A nanobody series against a halobacterial DUF541 protein

The starting design was a 120-residue nanobody set against a strand, a helix and neighbouring loops of a DUF541 domain-containing protein from Halobacteria. Every structure and binding outcome here was computed, and none was measured.

Target sequence: MEMEFAVSRDGTTLVTLHEGSDTTAKDEAQTELETTLEELAADGSITDWTVVDAEVYEPPTAPFDPYTISVSFTATVTVEADGERRAVEAGAAEIDEALEDAGVEPVSYTASPTAAAV

Starting nanobody: QGQLVESGGGLVQPGGSLRLSCADAGDISKIREMAWYRQAPGKERELVARIGGSGRTEYADFVKGRFTISRDNAKSTLYLQMNSLKPEDTAMYYCARKKSLFLGNYGDYWGQGTRVTVSA

Co-folded model of the target and the binder:
């Protein structure tokens, strides 16, 4: 008998943009990822998300250089599987594919995927 | 998605004015950085003005207060008001919009350009 599992991955990505301050650059980078994850949720590719934090990865060093901002997030999908191990494998692959299709690159995952029966 | 259509170019005398427009037919739910670039024959394409997602503007040094970039988010349209035009402003003017801000997919959509000629 298959059960439903919520499978989550935590990660970071890098966002590049031209802004005049650390605060504005971080806020816009968070908004960019939030908007992207919300679109994935709206089309059913993921079931939930959280954007956690943003840090300046690389500030501008010359006129007209952009910021690069590291943005931390969690993404969650729901999968049907007959066990936690299979749920983690399938859910992680779904999250990877959803992020890739949305053009969220690069992604560095910060922990192993987790699963919980729902 | 990411189709940009420039208009407003033309022939003008030195000291004259033009207003360039760029309609963005792409996804209007994302307010992203846009810019005007120009390219004169035999020269490299160069930034004229940039407007960020926050509305912050930047101008190339040669602009010296003569041009103003602005954006109407409700109409998904970018503008460049060009005043006190000089013969050296003669170029093809291009609109650009950030395709993606994620570093692994960083890039721009470009319009086909609108020609500005400032003849003495």
């Amino acid at each position: 008998m298959e059960m439903e599992f919520a499978v989550s991955r935590d990660g970071t990505t890098l966002v590049t943009l031209h802004e005049g301050s650390d605060t504005t650059a971080k806020d816009e980078a968070q908004t960019e990822l939030e908007t992207t994850l919300e679109e994935l949720a709206a089309d059913g590719s993921i079931t939930d998300w959280t954007v956690v934090d943003a840090e300046v990865y690389e500030p501008p060093t010359a006129p007209f250089d952009p910021y690069t901002i590291s943005v931390s997030f969690t993404a969650t999908v729901t999968v049907e599987a007959d066990g936690e191990r299979r749920a983690v494998e399938a859910g992680a692959a779904e999250i990877d594919e959803a992020l890739e299709d949305a053009g969220v690159e690069p992604v560095s995952y910060t922990a192993s995927p987790t699963a919980a029966a729902v | 998605q990411g189709q940009l259509v420039e208009s407003g170019g033309g022939l003008v005398q030195p000291g004259g004015s033009l207003r360039l427009s760029c309609a963005d037919a792409g996804d209007i739910s994302k307010i992203r950085e846009m810019a005007w670039y120009r390219q004169a024959p035999g020269k490299e394409r160069e930034l004229v003005a940039r407007i960020g997602g926050s509305g912050r503007t930047e101008y190339a040094d040669f602009v010296k207060g003569r041009f103003t970039i602005s954006r109407d988010n409700a109409k998904s349209t970018l503008y460049l008001q060009m005043n006190s035009l000089k013969p050296e402003d003669t170029a093809m003017y291009y609109c650009a919009r950030k395709k993606s801000l994620f570093l692994g997919n960083y890039g721009d959509y470009w319009g086909q350009g609108t020609r500005v000629t400032v003849s003495a």

Numbering runs sequentially along each chain, not by an antibody scheme. In the binder's CDR3, L101, L103 and G104 paired their backbones with target L14, T16 and E105, while binder F102 lay between the strand and the helix. In CDR1, K30 and R32 formed salt bridges with target E39 and E32, respectively, and binder E33 hydrogen-bonded to target H18. CDR2 covered the target's H18 to G20 loop and reached its F64. This design served as the first lead.

Trial 1. Predicted binding after E33T in CDR1 was far worse than that of the current lead. Glutamate had rested against target H18 and hydrogen-bonded to both its side chain and backbone. Threonine only grazed it, probably being too short to make those bonds, and binder L101 also lost contact with target L17.

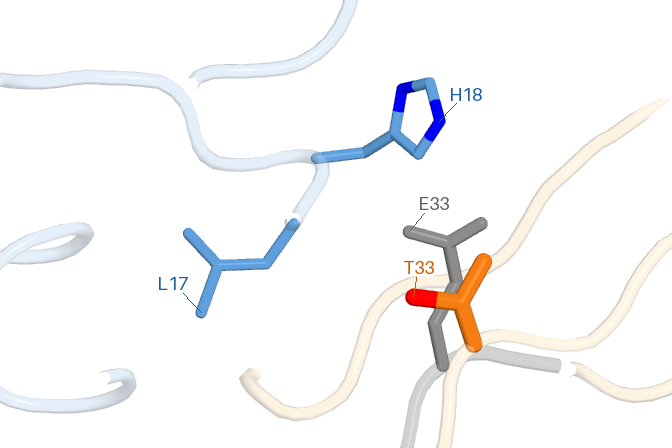
E33T beside target L17 and H18, with the old side chain in gray, the new one in orange and target residues in blue. Only one of the repeated predictions is pictured each time, with dashes for its possible hydrogen bonds; some don't hold up in repeat predictions, and the text doesn't count them.

Trial 2. Introducing S54R into CDR2 left predicted affinity essentially unchanged. Serine's hydrogen bonds to target E19 and E28 gave way to arginine packing against E28, which suggests that those bonds were replaceable.

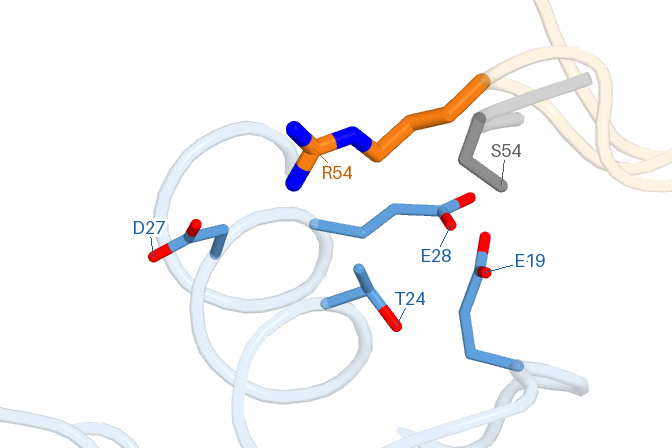
S54R with target E19, T24, D27 and E28.

Trial 3. For the L101R variant in CDR3, the modelled strength of binding shrank. Arginine kept the backbone bond to target T16 and added salt bridges to target E28 and E32, but lost leucine's contact with V15. The new charge pairs apparently could not make up for a poorer hydrophobic fit against the strand.

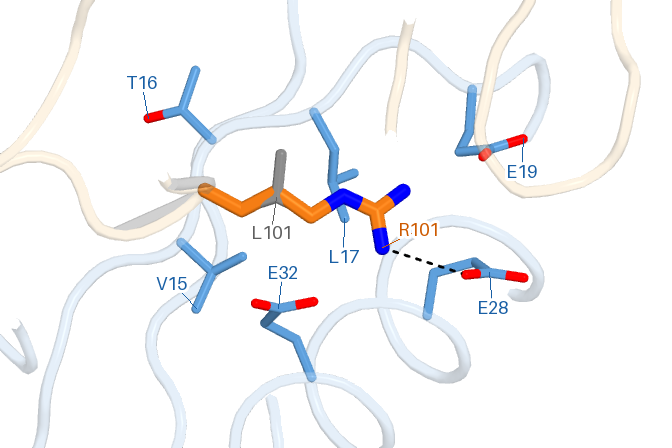
L101R with target V15, T16, L17, E28 and E32.

Trial 4. For Y59V in CDR2, computed affinity stayed about level with the current lead. Both side chains merely brushed target F64, so the ring probably contributed little.

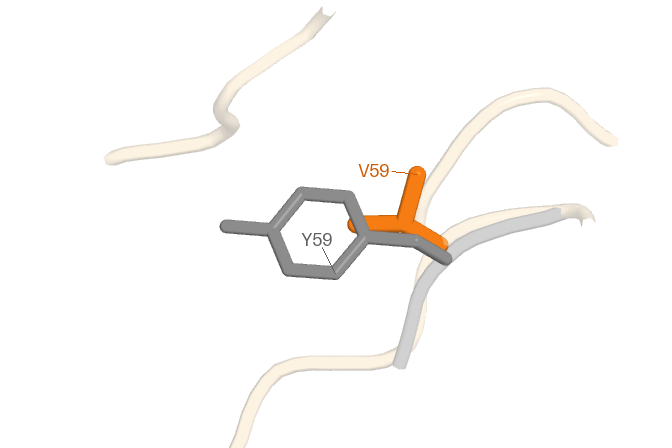
Y59V, with no target residue near enough to be drawn.

Trial 5. Predicted affinity with E33V was severely compromised. Valine has no polar group to replace glutamate's hydrogen bonds, and it scarcely reached target H18. Binder R50 picked up a bond to that histidine, but binder K30 and L101 lost their packing against target T35 and L17, respectively.

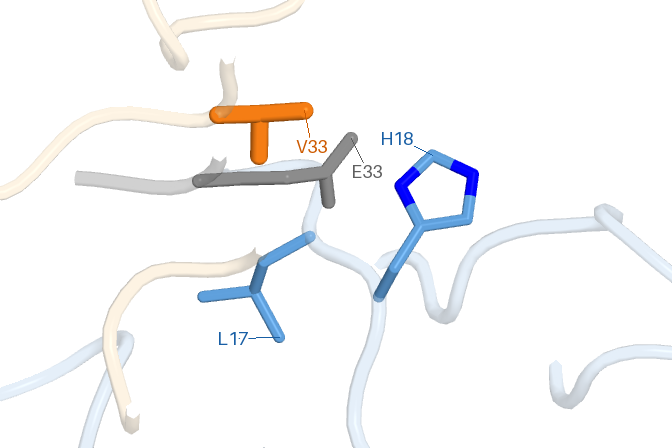
E33V beside target L17 and H18.

Trial 6. The computed verdict on K98Y in CDR3 was much weaker binding. Lysine had made no consistent target contact, and tyrosine only skimmed target H18. Elsewhere, binder S54 lost its backbone bond to target E19, while binder E33 and L103 gained packing on the strand. These small shifts do not explain so large a loss.

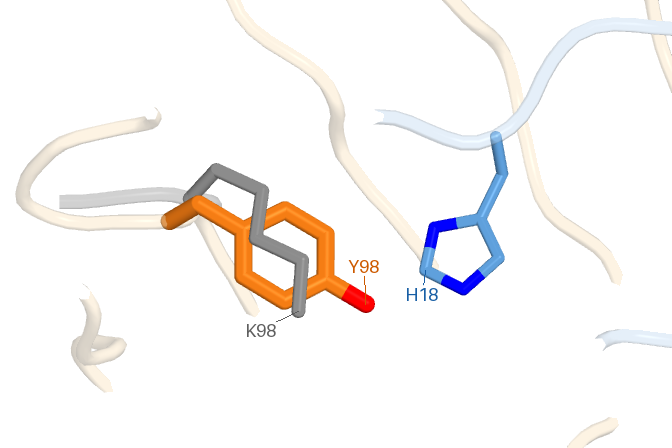
K98Y with target H18.

Trial 7. Predicted binding after G104N in CDR3 was on par with the current lead. The backbone bond to target E105 survived, and the added side chain leaned on target E105 and P106 without evident benefit.

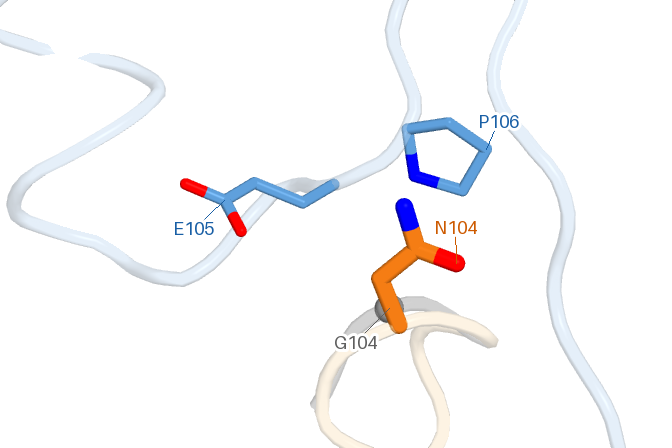
G104N beside target E105 and P106.

Trial 8. Introducing N105S into CDR3 left modelled affinity about where it was. Serine kept the hydrogen bond to the backbone of target G103 and also packed there, while binder L103 gained contact with target T16. Either small polar side chain seemed adequate.

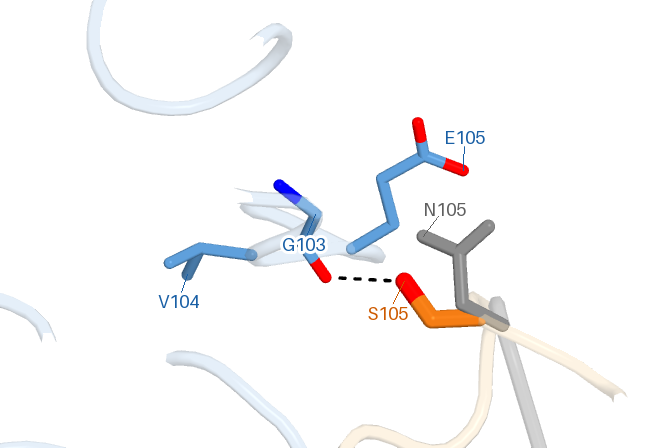
N105S with target G103, V104 and E105.

Trial 9. With G104H, the predicted strength of binding persisted. Like asparagine, histidine retained the backbone bond to target E105 and lay against E105 and P106. This position probably contributed mainly through its backbone.

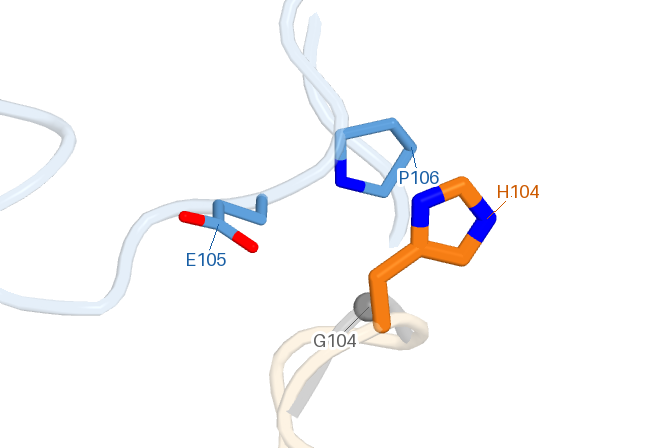
G104H beside target E105 and P106.

Trial 10. For K30R in CDR1, computed affinity rose above that of the current lead. Arginine kept lysine's salt bridge to target E39 and its packing against T35, then added a salt bridge to target E32 and a hydrogen bond to T36. Its broad guanidinium group likely suited this acidic helix by spanning successive turns. Although binder S54 lost its backbone bond to target E19, K30R was carried forward.

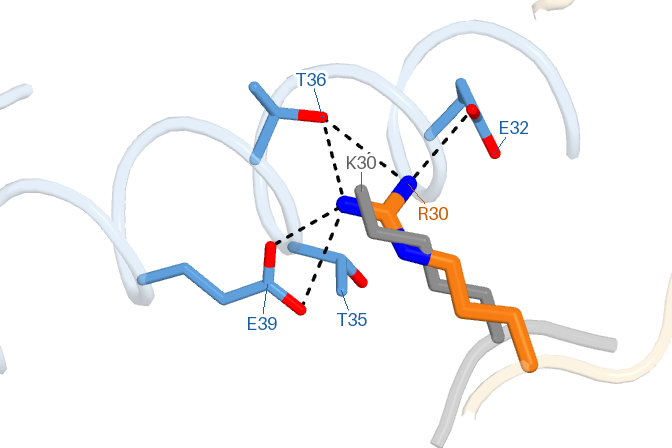
K30R with target E32, T35, T36 and E39.

Trial 11. Predicted affinity with Y106T in CDR3 was essentially unaltered. Threonine gave up tyrosine's contact with target T16, and binder framework residue L47 came away from target F64. Gains elsewhere may have compensated: binder L103 met target T16, binder R30 packed against target T36, and binder S54 regained its backbone bond to target E19.

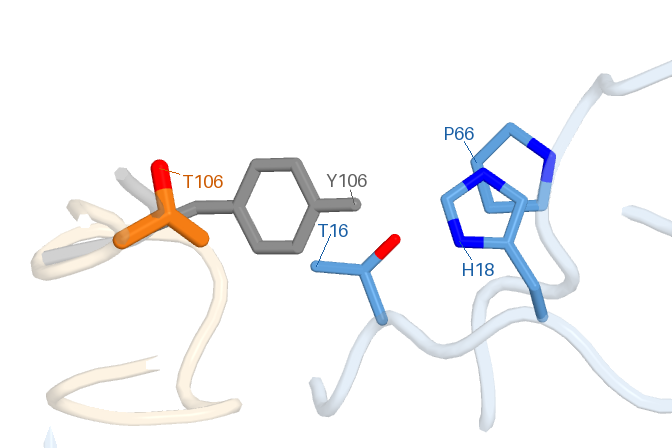
Y106T with target T16, H18 and P66.

Trial 12. With S54M, modelled binding held steady. Methionine traded serine's hydrogen bond to target E19 for packing against target E28, much as arginine had, and binder R30 added packing against target T36. The position appeared tolerant of quite different chemistry.

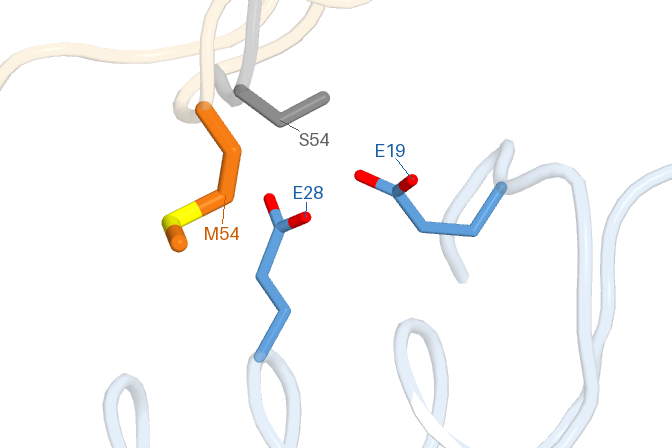
S54M with target E19 and E28.

Trial 13. Predicted binding after E33M was far worse than that of the current lead. Methionine was long enough to lie against target H18 but did not reproduce glutamate's hydrogen bond. Reach alone therefore seemed insufficient without a polar tip.

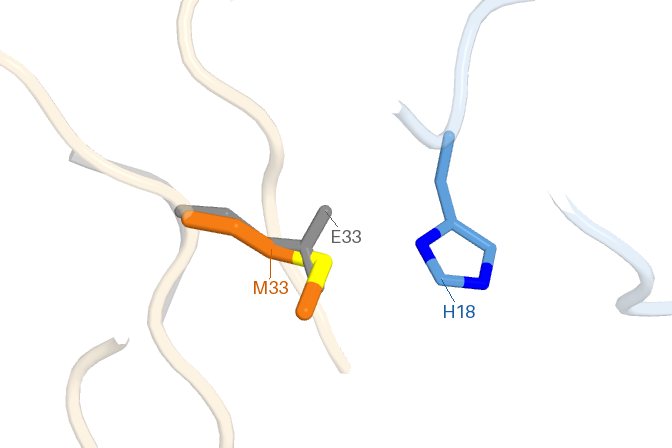
E33M beside target H18.

Trial 14. Introducing E33Q decreased computed affinity. Glutamine bonded to the backbone of target H18 and touched L17, but lost glutamate's hold on the histidine ring, possibly because a neutral amide is a weaker partner for it. Binder R32 also switched its salt bridge from target E32 to E28, and binder R56 lost contact with target E19.

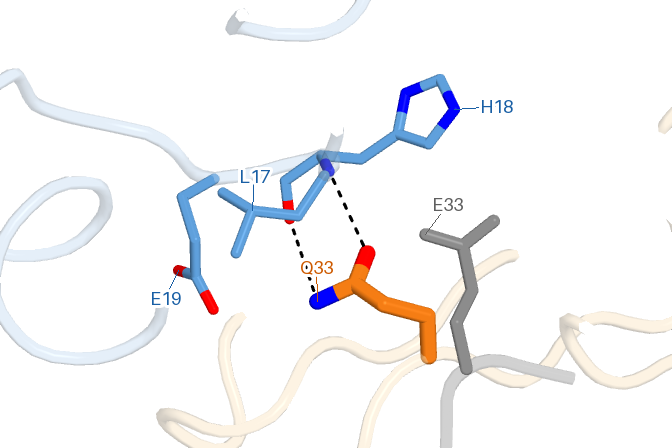
E33Q with target L17, H18 and E19.

Trial 15. For the E33H variant, the predicted strength of binding was roughly maintained. Histidine gave up the contacts with target H18 and hydrogen-bonded to target E28 instead. Binder R32 lost its salt bridge to target E32, and binder L101 its contact with target L17. Position 33 thus seemed to need a well-placed hydrogen bond to a target side chain, though not necessarily to H18.

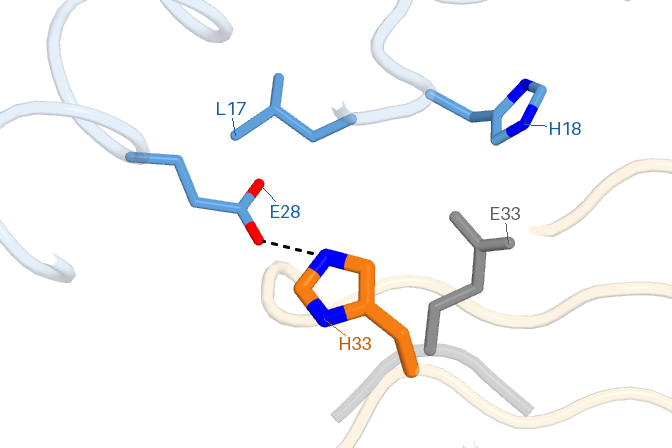
E33H with target L17, H18 and E28.

Trial 16. For R30S, modelled affinity fell relative to the current lead. Serine hardly reached target E32 and lost arginine's salt bridges along with its contacts to target T35 and T36. Binder L47, N105 and Y106 lost contacts too. The result supported the idea that this helix favors a long, positively charged partner.

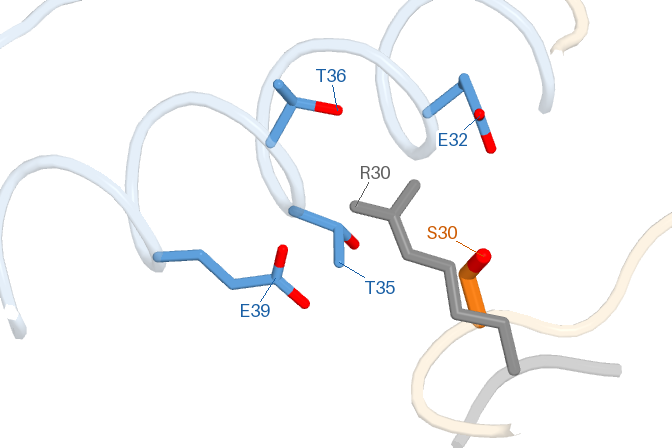
R30S with target E32, T35, T36 and E39.

Trial 17. Predicted affinity with R56Y in CDR2 was improved. Tyrosine covered target E19 and G20, as arginine had, and extended onto H18. Around it, binder E33 and R50 gained hydrogen bonds to target H18, and binder S54 recovered its backbone bond to target E19. The flat ring may have seated this loop better against its polar partners. R56Y joined K30R in the current lead.

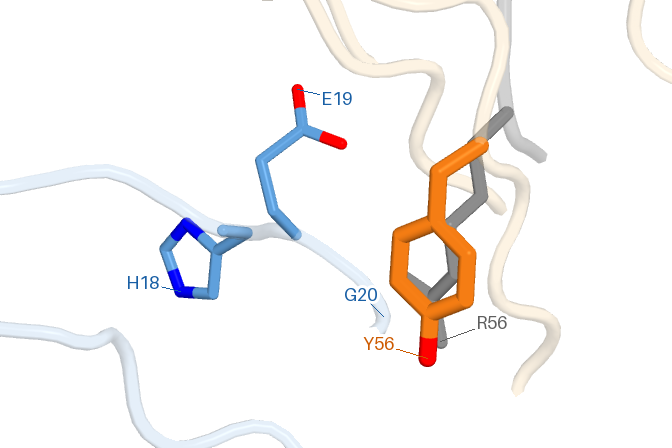
R56Y with target H18, E19 and G20.

Trial 18. The computed verdict on E58Y in CDR2 was weaker binding. Tyrosine lay against target F64, as glutamate had. Binder G53 gained a backbone bond to target E28, but binder S54 lost its packing there and binder R50 lost its bond to target H18. The bulkier residue may have unsettled its neighbours.

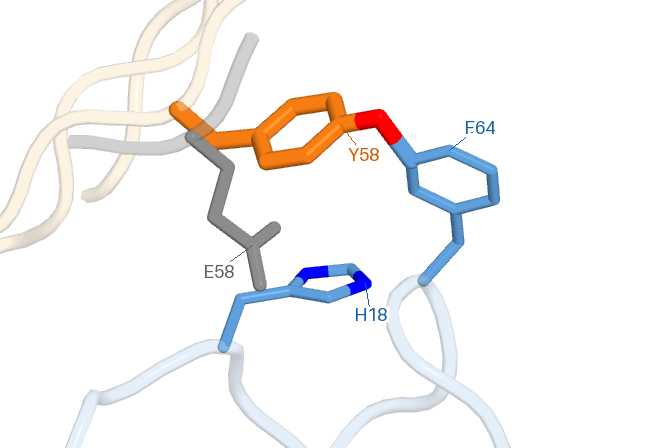
E58Y with target H18 and F64.

Trial 19. Predicted binding after K98P was better than that of the current lead. Neither residue held a lasting contact with the target, while binder R32 lost its salt bridge to target E32 and binder L101 its packing against target V15. The contacts therefore do not explain the gain. Proline may have restrained CDR3 in a useful shape that tyrosine disfavored, but that is only an inference. The edit was kept.

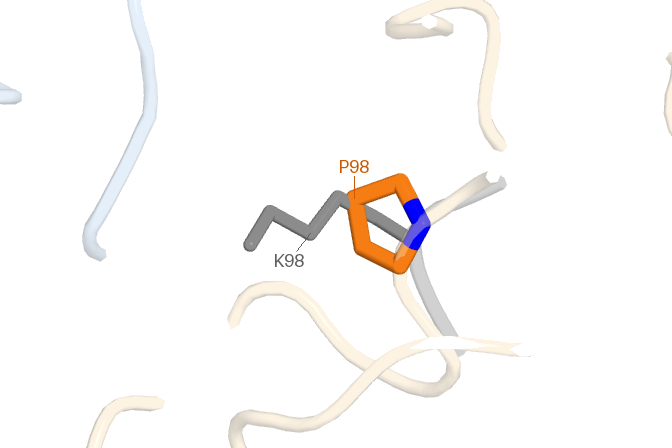
K98P, with no target residue close enough to be shown.

The best design overall combined K30R, R56Y and K98P. It was predicted to bind far better than the start, and its interface was modelled with confidence.

Final nanobody: QGQLVESGGGLVQPGGSLRLSCADAGDISRIREMAWYRQAPGKERELVARIGGSGYTEYADFVKGRFTISRDNAKSTLYLQMNSLKPEDTAMYYCARPKSLFLGNYGDYWGQGTRVTVSA

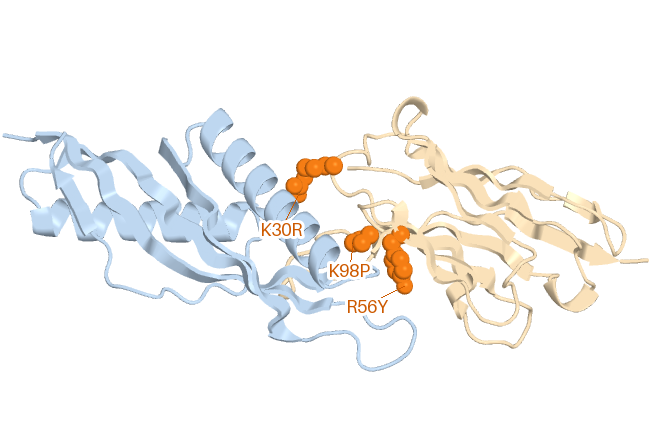
The whole final complex, with the target in pale blue, the binder in pale orange and side chains that differ from the start as orange spheres.

The predictions favor a binder that holds the target's helix, strand and H18 loop together. On the helix, they favor arginine at binder position 30, bridging target E32 and E39. At the loop, they favor tyrosine at binder position 56 and a hydrogen-bonding side chain at 33, either glutamate reaching target H18 or histidine reaching target E28. Along the strand, they favor leucine at binder position 101, within a CDR3 that pairs backbone to backbone with the target. Binder F102 packed broadly between strand and helix, though it was never varied. Proline is preferred at binder position 98, perhaps for loop shape.

Binder positions 54, 59, 104, 105 and 106 accepted the edits tried without predicted gain. The predictions argue most strongly against short or nonpolar side chains at 33 and tyrosine at 98, and they also disfavor glutamine at 33, serine at 30, tyrosine at 58 and arginine at 101.